# Exploring substitutions in a minibinder

The target is a bacterial polymerase nucleotidyl transferase domain-containing protein.

Target sequence: MSVPEVFHRITSALGEAGIAYMLTGSFASAYYGTPRTTQDFDLVIAATAEQLRTFVQRLSKDEYYVDLDTALEAHKRQSLFNVVDMATGWKIDLIIRKSRPFSEEEFRRRKLIVLQGSPLFVASAEDVVVSKLEWAKLARSQRHIEDVASVLRIGWDSLDRAYLEKWILELRIEAEWKDARRAAGLPE

Starting binder: VIEQMKNVLYIFEKHMKEDAKTLKSIRDNGFTGKELVIDFFTKVYVSSRSYIKAFLPLFRKEKREQ

Co-folded model of the target and the binder:
Amino acid sequence: MSVPEVFHRITSALGEAGIAYMLTGSFASAYYGTPRTTQDFDLVIAATAEQLRTFVQRLSKDEYYVDLDTALEAHKRQSLFNVVDMATGWKIDLIIRKSRPFSEEEFRRRKLIVLQGSPLFVASAEDVVVSKLEWAKLARSQRHIEDVASVLRIGWDSLDRAYLEKWILELRIEAEWKDARRAAGLPE
Amino acid sequence: VIEQMKNVLYIFEKHMKEDAKTLKSIRDNGFTGKELVIDFFTKVYVSSRSYIKAFLPLFRKEKREQ
Repeated sequence: MSVPEVFHRITSALGEAGIAYMLTGSFASAYYGTPRTTQDFDLVIAATAEQLRTFVQRLSKDEYYVDLDTALEAHKRQSLFNVVDMATGWKIDLIIRKSRPFSEEEFRRRKLIVLQGSPLFVASAEDVVVSKLEWAKLARSQRHIEDVASVLRIGWDSLDRAYLEKWILELRIEAEWKDARRAAGLPE
Repeated sequence: VIEQMKNVLYIFEKHMKEDAKTLKSIRDNGFTGKELVIDFFTKVYVSSRSYIKAFLPLFRKEKREQ
């Protein structure tokens, strides 16, 4: 099963249930930066409990593992649940949008793109940078810093720098931002 | 069925290795960003449960067909 096919199946099911979504995480950073293979698929969603019920019920139990009780608990707690493609082991993380200001802002700013002929909502490049820097703070991982550096090398001239700096300050990720700019070969 | 079982275990192992790196970082560098630490442990728990629950029906199906 190819990457576009799985995207289409899951995003089509979300659309049929009326669920707004935003692709983020490693796949999104690879879209804006240097392409790399990932089998991890992170979708932020904004849904009601009833929409989640419809979504889970429409997925084939022969092809996918998903648990309705876990999905409903995720909705209640603003956490996550998974869909696992049992043929390939691909995991799709369905992340409930949090109520904090950055999470609402990034969701509002999501972009419609066309990937291999299919429409797909993705986080903006700036918002991918910010979210990856938050994870870099937790993990202290060169992987997250390099993902950001890749986006900066390719897109620096088009990024909204004032927007980035506002959220970097508010989320207290200045050190991670400095590390990523150094990795990208940028001044300051 | 056996190939599906191998695929699920391979990807689960891959995710566990990545999560272990994050755990080591938290252990070595402290508990900065409490909400992110909670999110990380929630992710680990939910993902691990999902892989186990995806695997067991495949294992039972293969055992029955033998």

Every structure and binding outcome here comes from computation, with nothing measured experimentally.

## K53R

Problem: What happens when arginine replaces the binder's Lys53 in helix 2?

Solution: The variant ranks far worse. Lys53 rests against target Tyr65, whereas the arginine variant cannot be placed reliably on the target. The charge is unchanged, so lysine's slimmer shape may matter.

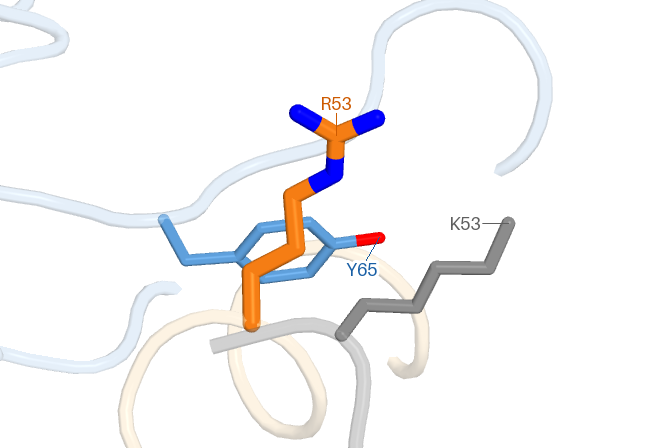
K53R overlaid on the earlier pose beside target Tyr65, with the old side chain gray, the new one orange and the target blue. These views use one predicted model apiece and draw its polar contacts as dashes; some don't hold up in repeat predictions, and the text doesn't count them.

## I11M

Problem: How does methionine compare with Ile11 in the binder's helix 1?

Solution: Computed binding goes up sharply. Met11 keeps isoleucine's contact with target Gly89 and adds target Gln39, probably because an unbranched side chain reaches farther. Although binder Glu18 loses its salt bridge to target Arg143, I11M enters the working design.

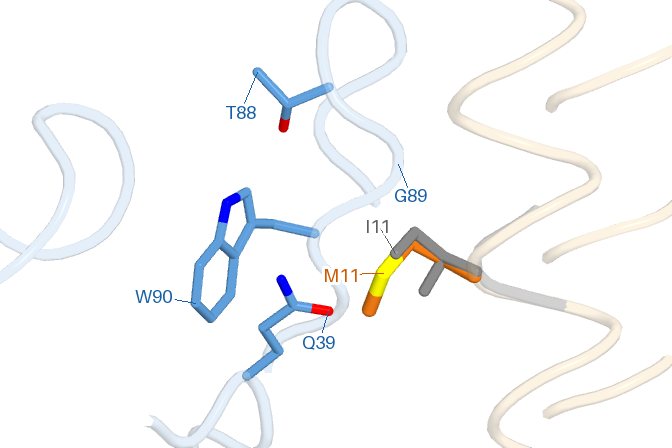
I11M among target Gln39, Thr88, Gly89 and Trp90.

## K53D

Problem: What does reversing the charge at binder position 53 do?

Solution: The modelled interface deteriorates badly. Asp53 still touches target Tyr65 and even hydrogen-bonds to it, but binder Ser50 and Ser25 lose their packing against target Tyr65 and Ala139, respectively. Together with K53R, this suggests a preference for lysine itself.

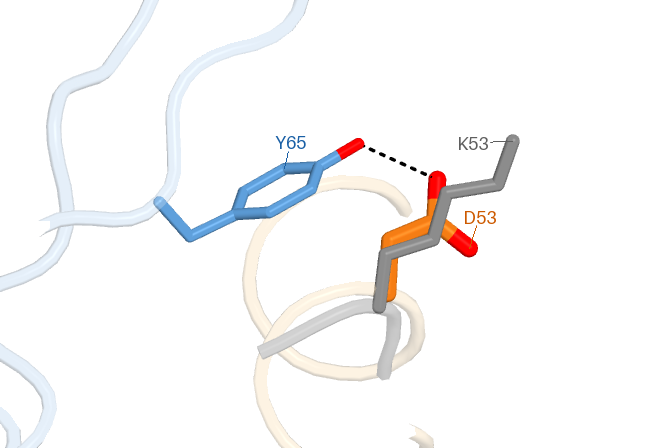
K53D beside target Tyr65.

## V37G

Problem: What follows from removing the binder's Val37 side chain in helix 2?

Solution: This is predicted to be strongly deleterious. Val37 only grazes target Leu138, yet with glycine no dependable binding arrangement emerges. Glycine's flexibility may destabilize the helix.

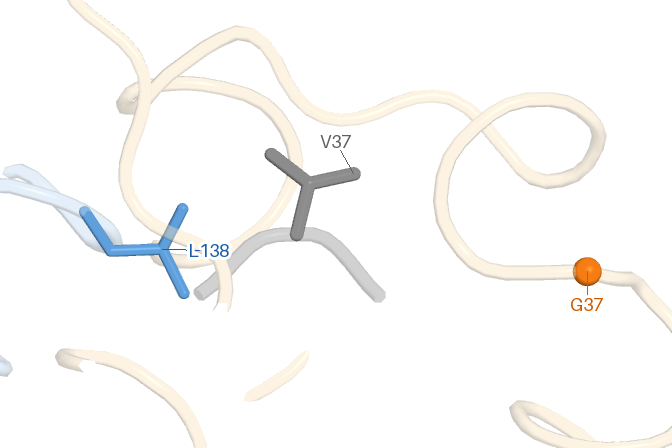
V37G superimposed on the earlier pose near target Leu138.

## E18Y+D39L

Problem: How does the binder fare with tyrosine and leucine replacing an acidic residue in each helix?

Solution: It ranks far worse, and its placement becomes uncertain. Glu18 has no stable partner in the working design, while Asp39 forms a salt bridge with target Lys98 that leucine cannot make. That loss is a plausible cause, though neither substitution is tested alone.

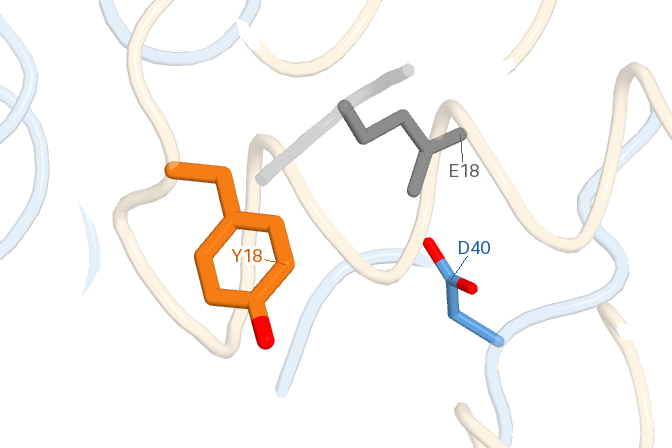
E18Y overlaid on the earlier pose near target Asp40.

## V37F+V46M

Problem: What if two valines in the binder's helix 2 become larger hydrophobic residues?

Solution: The pair is predicted to be neutral and is left out. Phe37 meets target Leu138 more fully, while Met46 trades valine's packing against target Leu80 and Phe81 for glancing contacts. Elsewhere, binder Thr32 and Leu58 gain contacts as helix 1 loses some, so the effects may cancel.

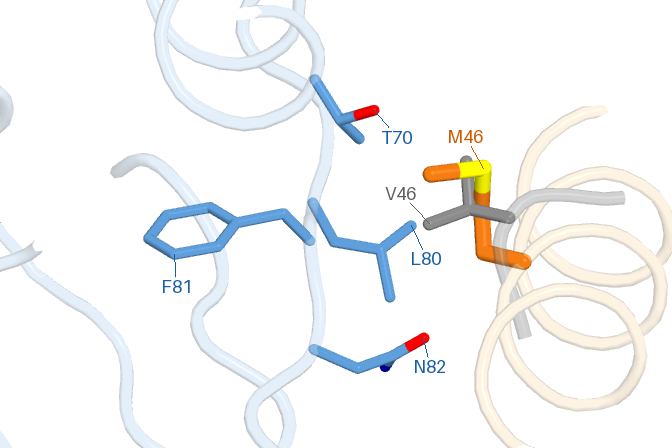
V46M among target Thr70, Leu80, Phe81 and Asn82.

## S47Q

Problem: Does a longer polar side chain at binder position 47, in helix 2, matter?

Solution: Computed binding holds steady. Serine and glutamine both lie against target Lys91 and hydrogen-bond to it, so the extra length seems to add nothing. Ser47 stays.

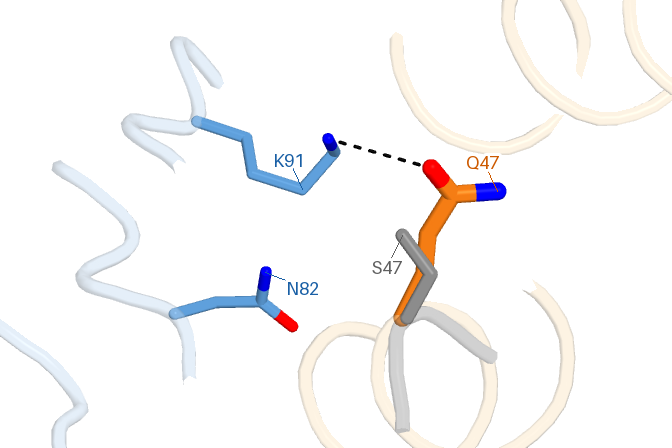
S47Q beside target Asn82 and Lys91.

## P57K

Problem: What does lysine do in place of Pro57, late in the binder's helix 2?

Solution: The modelled interface improves. Proline has no lasting target contact, but Lys57 hydrogen-bonds to the backbone of target Lys61 and leans on target Met86, which binder Leu58 now also reaches. Removing proline may also make the helix more regular. P57K joins I11M in the working design.

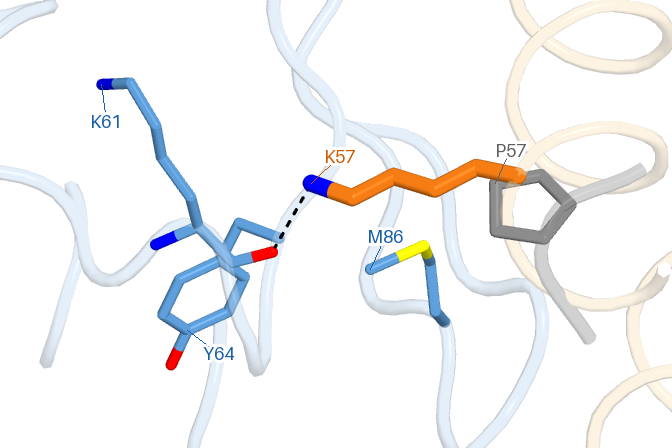
P57K with target Lys61, Tyr64 and Met86.

## N29S

Problem: How does shortening the binder's Asn29 to serine in helix 1 play out?

Solution: The variant ranks about the same. Asparagine's packing against target Arg140 fades to a light touch, suggesting that this contact contributes little. Asn29 is retained.

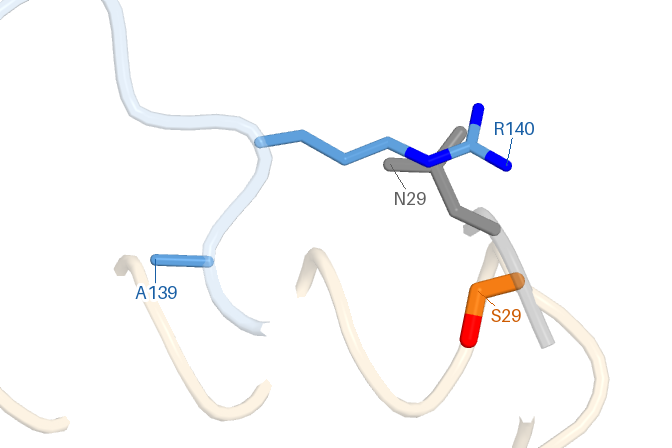
N29S near target Ala139 and Arg140.

## Q4R

Problem: What comes of a positive charge at binder position 4, early in helix 1?

Solution: Computed binding hardly moves. Arg4 keeps glutamine's contacts with target Met86 and Ala87, adding a salt bridge to target Glu63 and a hydrogen bond to the backbone of target Asp62. The cost of immobilizing a flexible, water-loving side chain may offset these gains. Gln4 stays.

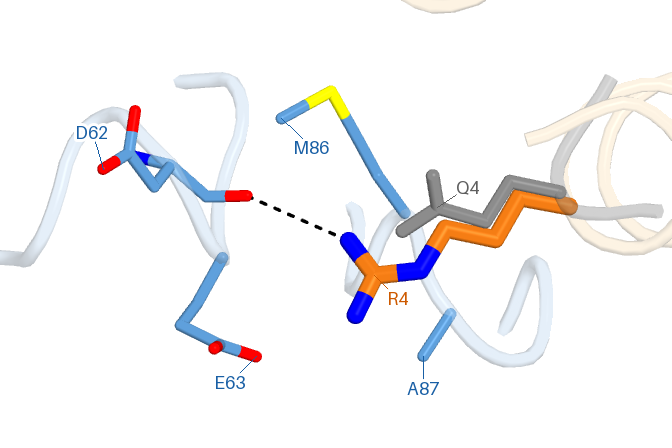
Q4R with target Asp62, Glu63, Met86 and Ala87.

## F40D

Problem: What if aspartate replaces the binder's aromatic Phe40 in helix 2?

Solution: Computed binding goes down steeply. Phe40 sits against target Leu138, which Asp40 merely brushes, and binder Ser25 and Ile26 lose their packing in the same region. A short, charged side chain probably suits this nonpolar patch poorly, despite new contacts elsewhere.

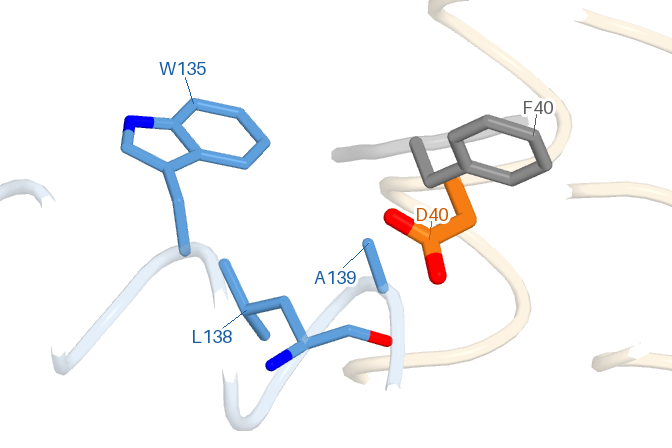
F40D beside target Trp135, Leu138 and Ala139.

## Q4Y

Problem: How does an aromatic ring fare at binder position 4?

Solution: It is predicted to be neutral and is not adopted. Tyrosine covers target Met86 and Ala87 just as glutamine and arginine do, so several long side chains appear to serve here.

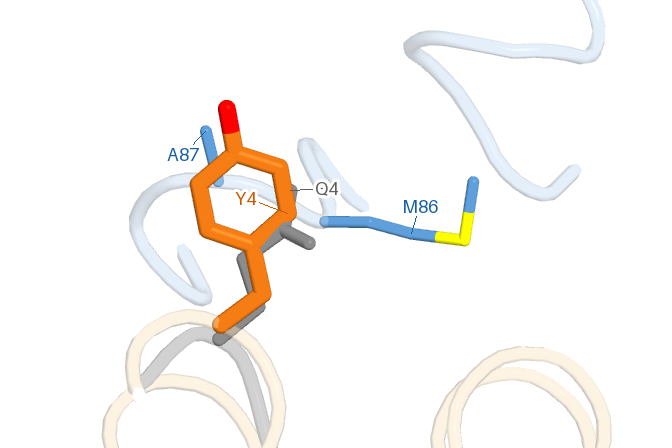
Q4Y beside target Met86 and Ala87.

## V37I

Problem: Does one more carbon at binder position 37 make a difference?

Solution: The ranking is essentially unchanged, and Val37 remains. Both residues contact target Leu138. With the glycine and phenylalanine variants, this suggests that having a hydrophobic side chain matters more than its exact size.

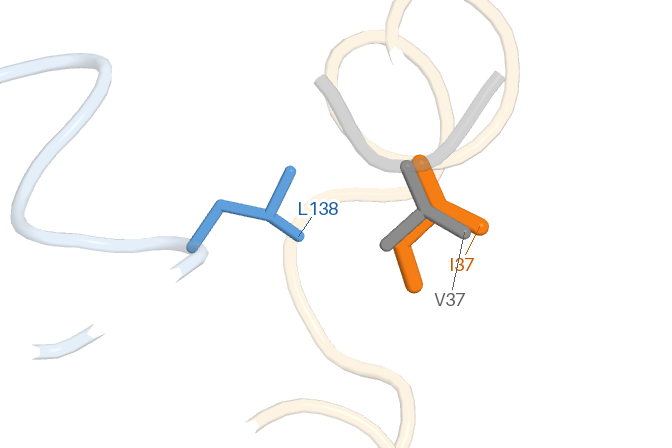
V37I next to target Leu138.

## A54V

Problem: What happens when the binder's Ala54 in helix 2 grows into valine?

Solution: Computed binding stays level, so alanine is kept. Val54 adds target Val84 to alanine's contacts with target Tyr65 and Met86. However, binder Tyr51 loses Val84, and binder Gln4 and Val46 also shed contacts, so the packing seems merely redistributed.

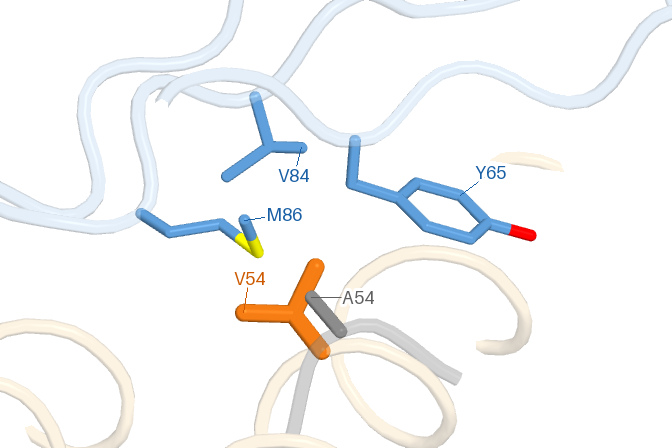
A54V among target Tyr65, Val84 and Met86.

## L36F+L58F

Problem: How do phenylalanines compare with two leucines in the binder's helix 2?

Solution: The variant ranks worse. Position 36 keeps target Leu138 but exchanges target Glu134 for Trp135 and Ala139, while position 58 stays on target Met86. Despite new hydrogen bonds to target Arg140, binder Gln4, Ser25 and Ile26 lose packing. The rings may displace helix 1, but neither can be blamed individually.

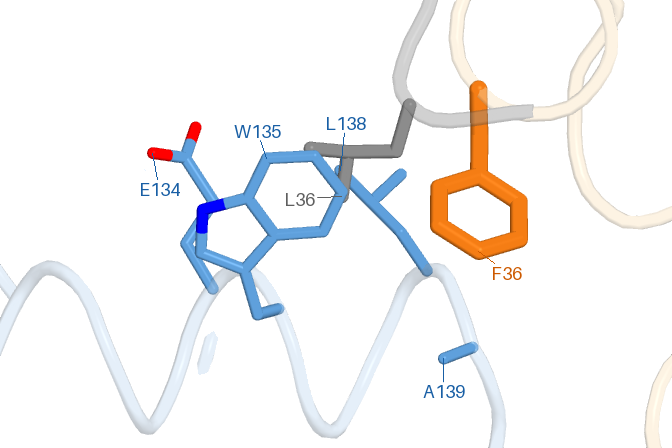
L36F with target Glu134, Trp135, Leu138 and Ala139.

## V8Y+A54V

Problem: What if A54V comes with tyrosine at binder position 8 in helix 1?

Solution: The modelled interface deteriorates severely. Tyr8 keeps valine's contact with target Met86, reaches target Gly89 and hydrogen-bonds to the target backbone at Asp85 and Met86. Meanwhile, binder Asn7 loses its hydrogen bond to target Ala87, and binder Gln4 loses its packing. Because A54V alone is neutral, the bulky tyrosine is the likely cause, by itself or combined with Val54.

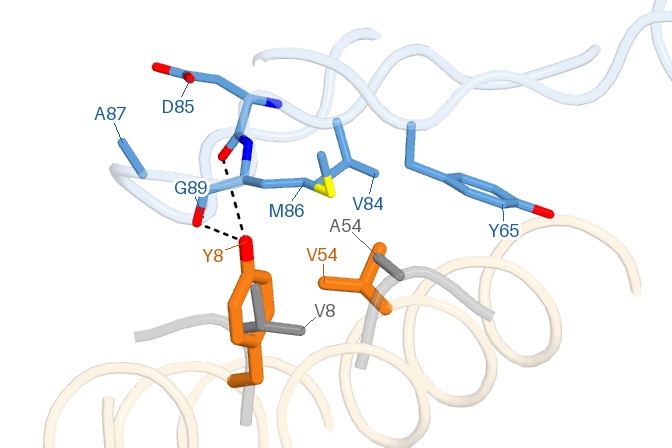
V8Y+A54V with target Tyr65, Val84, Asp85, Met86, Ala87 and Gly89.

## S48V

Problem: What is the effect of nonpolar valine at the binder's Ser48 in helix 2?

Solution: The variant ranks alongside the working design and is set aside. Neither residue consistently touches the target, and the packing shifts at binder Asn29, Val46 and Ala54 bring no net predicted benefit.

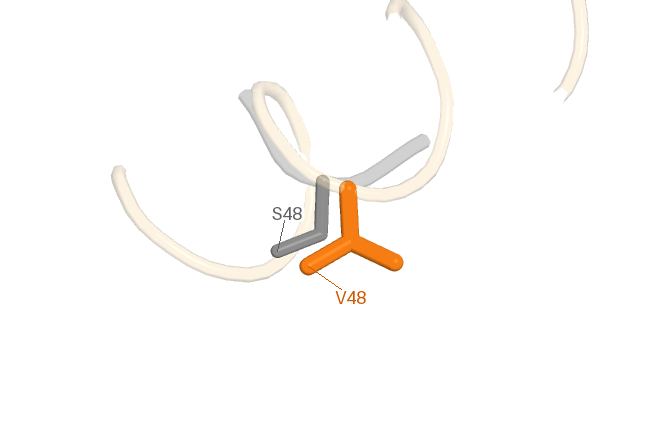
S48V, with no target residue near enough to draw.

## E13I+S25G

Problem: How does the binder respond to isoleucine at 13 and glycine at 25, both in helix 1?

Solution: The pair is predicted to be beneficial and joins the working design. Position 13 has no steady target partner before or after. Gly25 gives up serine's packing and hydrogen bond with target Ala139, but binder Ile26 now reaches that alanine, and binder Asn29 hydrogen-bonds to the target backbone at Lys137 and Leu138. Glycine may let the helix settle closer, though the two substitutions' contributions cannot be separated.

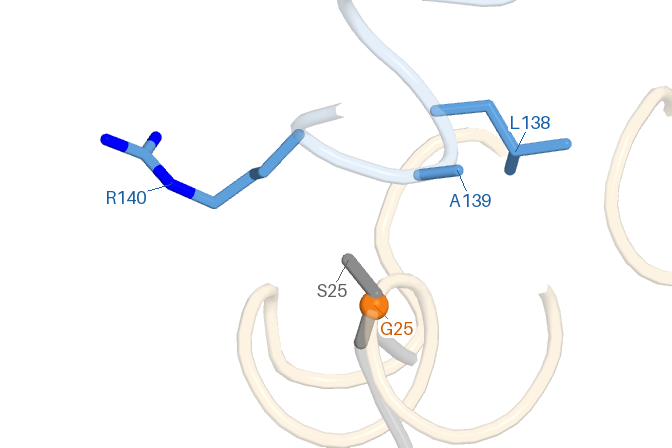
S25G beside target Leu138, Ala139 and Arg140.

## I11M+E13I+S25G+P57K

The best design overall carries these four substitutions and ranks far better than the start, with a confidently predicted interface.

Final binder: VIEQMKNVLYMFIKHMKEDAKTLKGIRDNGFTGKELVIDFFTKVYVSSRSYIKAFLKLFRKEKREQ

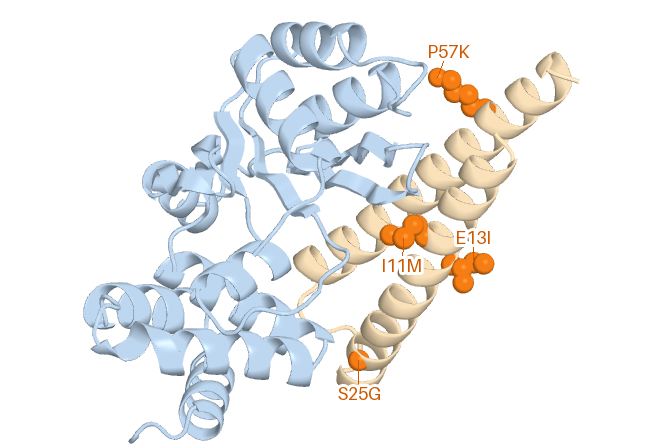
The final complex, with the target pale blue, the binder pale orange and the substituted side chains as orange spheres.

## What this target wants from a binder

Around target residues 84 to 91, the predictions favor long, flexible side chains at binder positions 11 and 57: methionine against target Gly89, and lysine lying across target Met86 to the backbone of target Lys61. Binder Asn7 and Tyr51 supply hydrogen bonds to the target backbone, binder Ser47 and Ser50 bond to target Asn82, and lysine is preferred at binder position 53, against target Tyr65.

At target Trp135, Leu138 and Ala139, the models favor a hydrophobic cluster of binder Ile26, Leu36, Val37 and Phe40, with polar Asn29 at its edge and Gly25, tested only together with Ile13. Binder Asp39, paired with target Lys98, also appears worth keeping.

The predictions disfavor glycine at binder position 37, aspartate at 40, and arginine or aspartate at 53, along with E18Y+D39L, L36F+L58F and V8Y+A54V. Positions 4, 29, 47, 48 and 54 tolerate the single substitutions tried. An added hydrogen bond or salt bridge does not reliably raise computed binding, so weigh each new contact against what the rest of the interface gives up.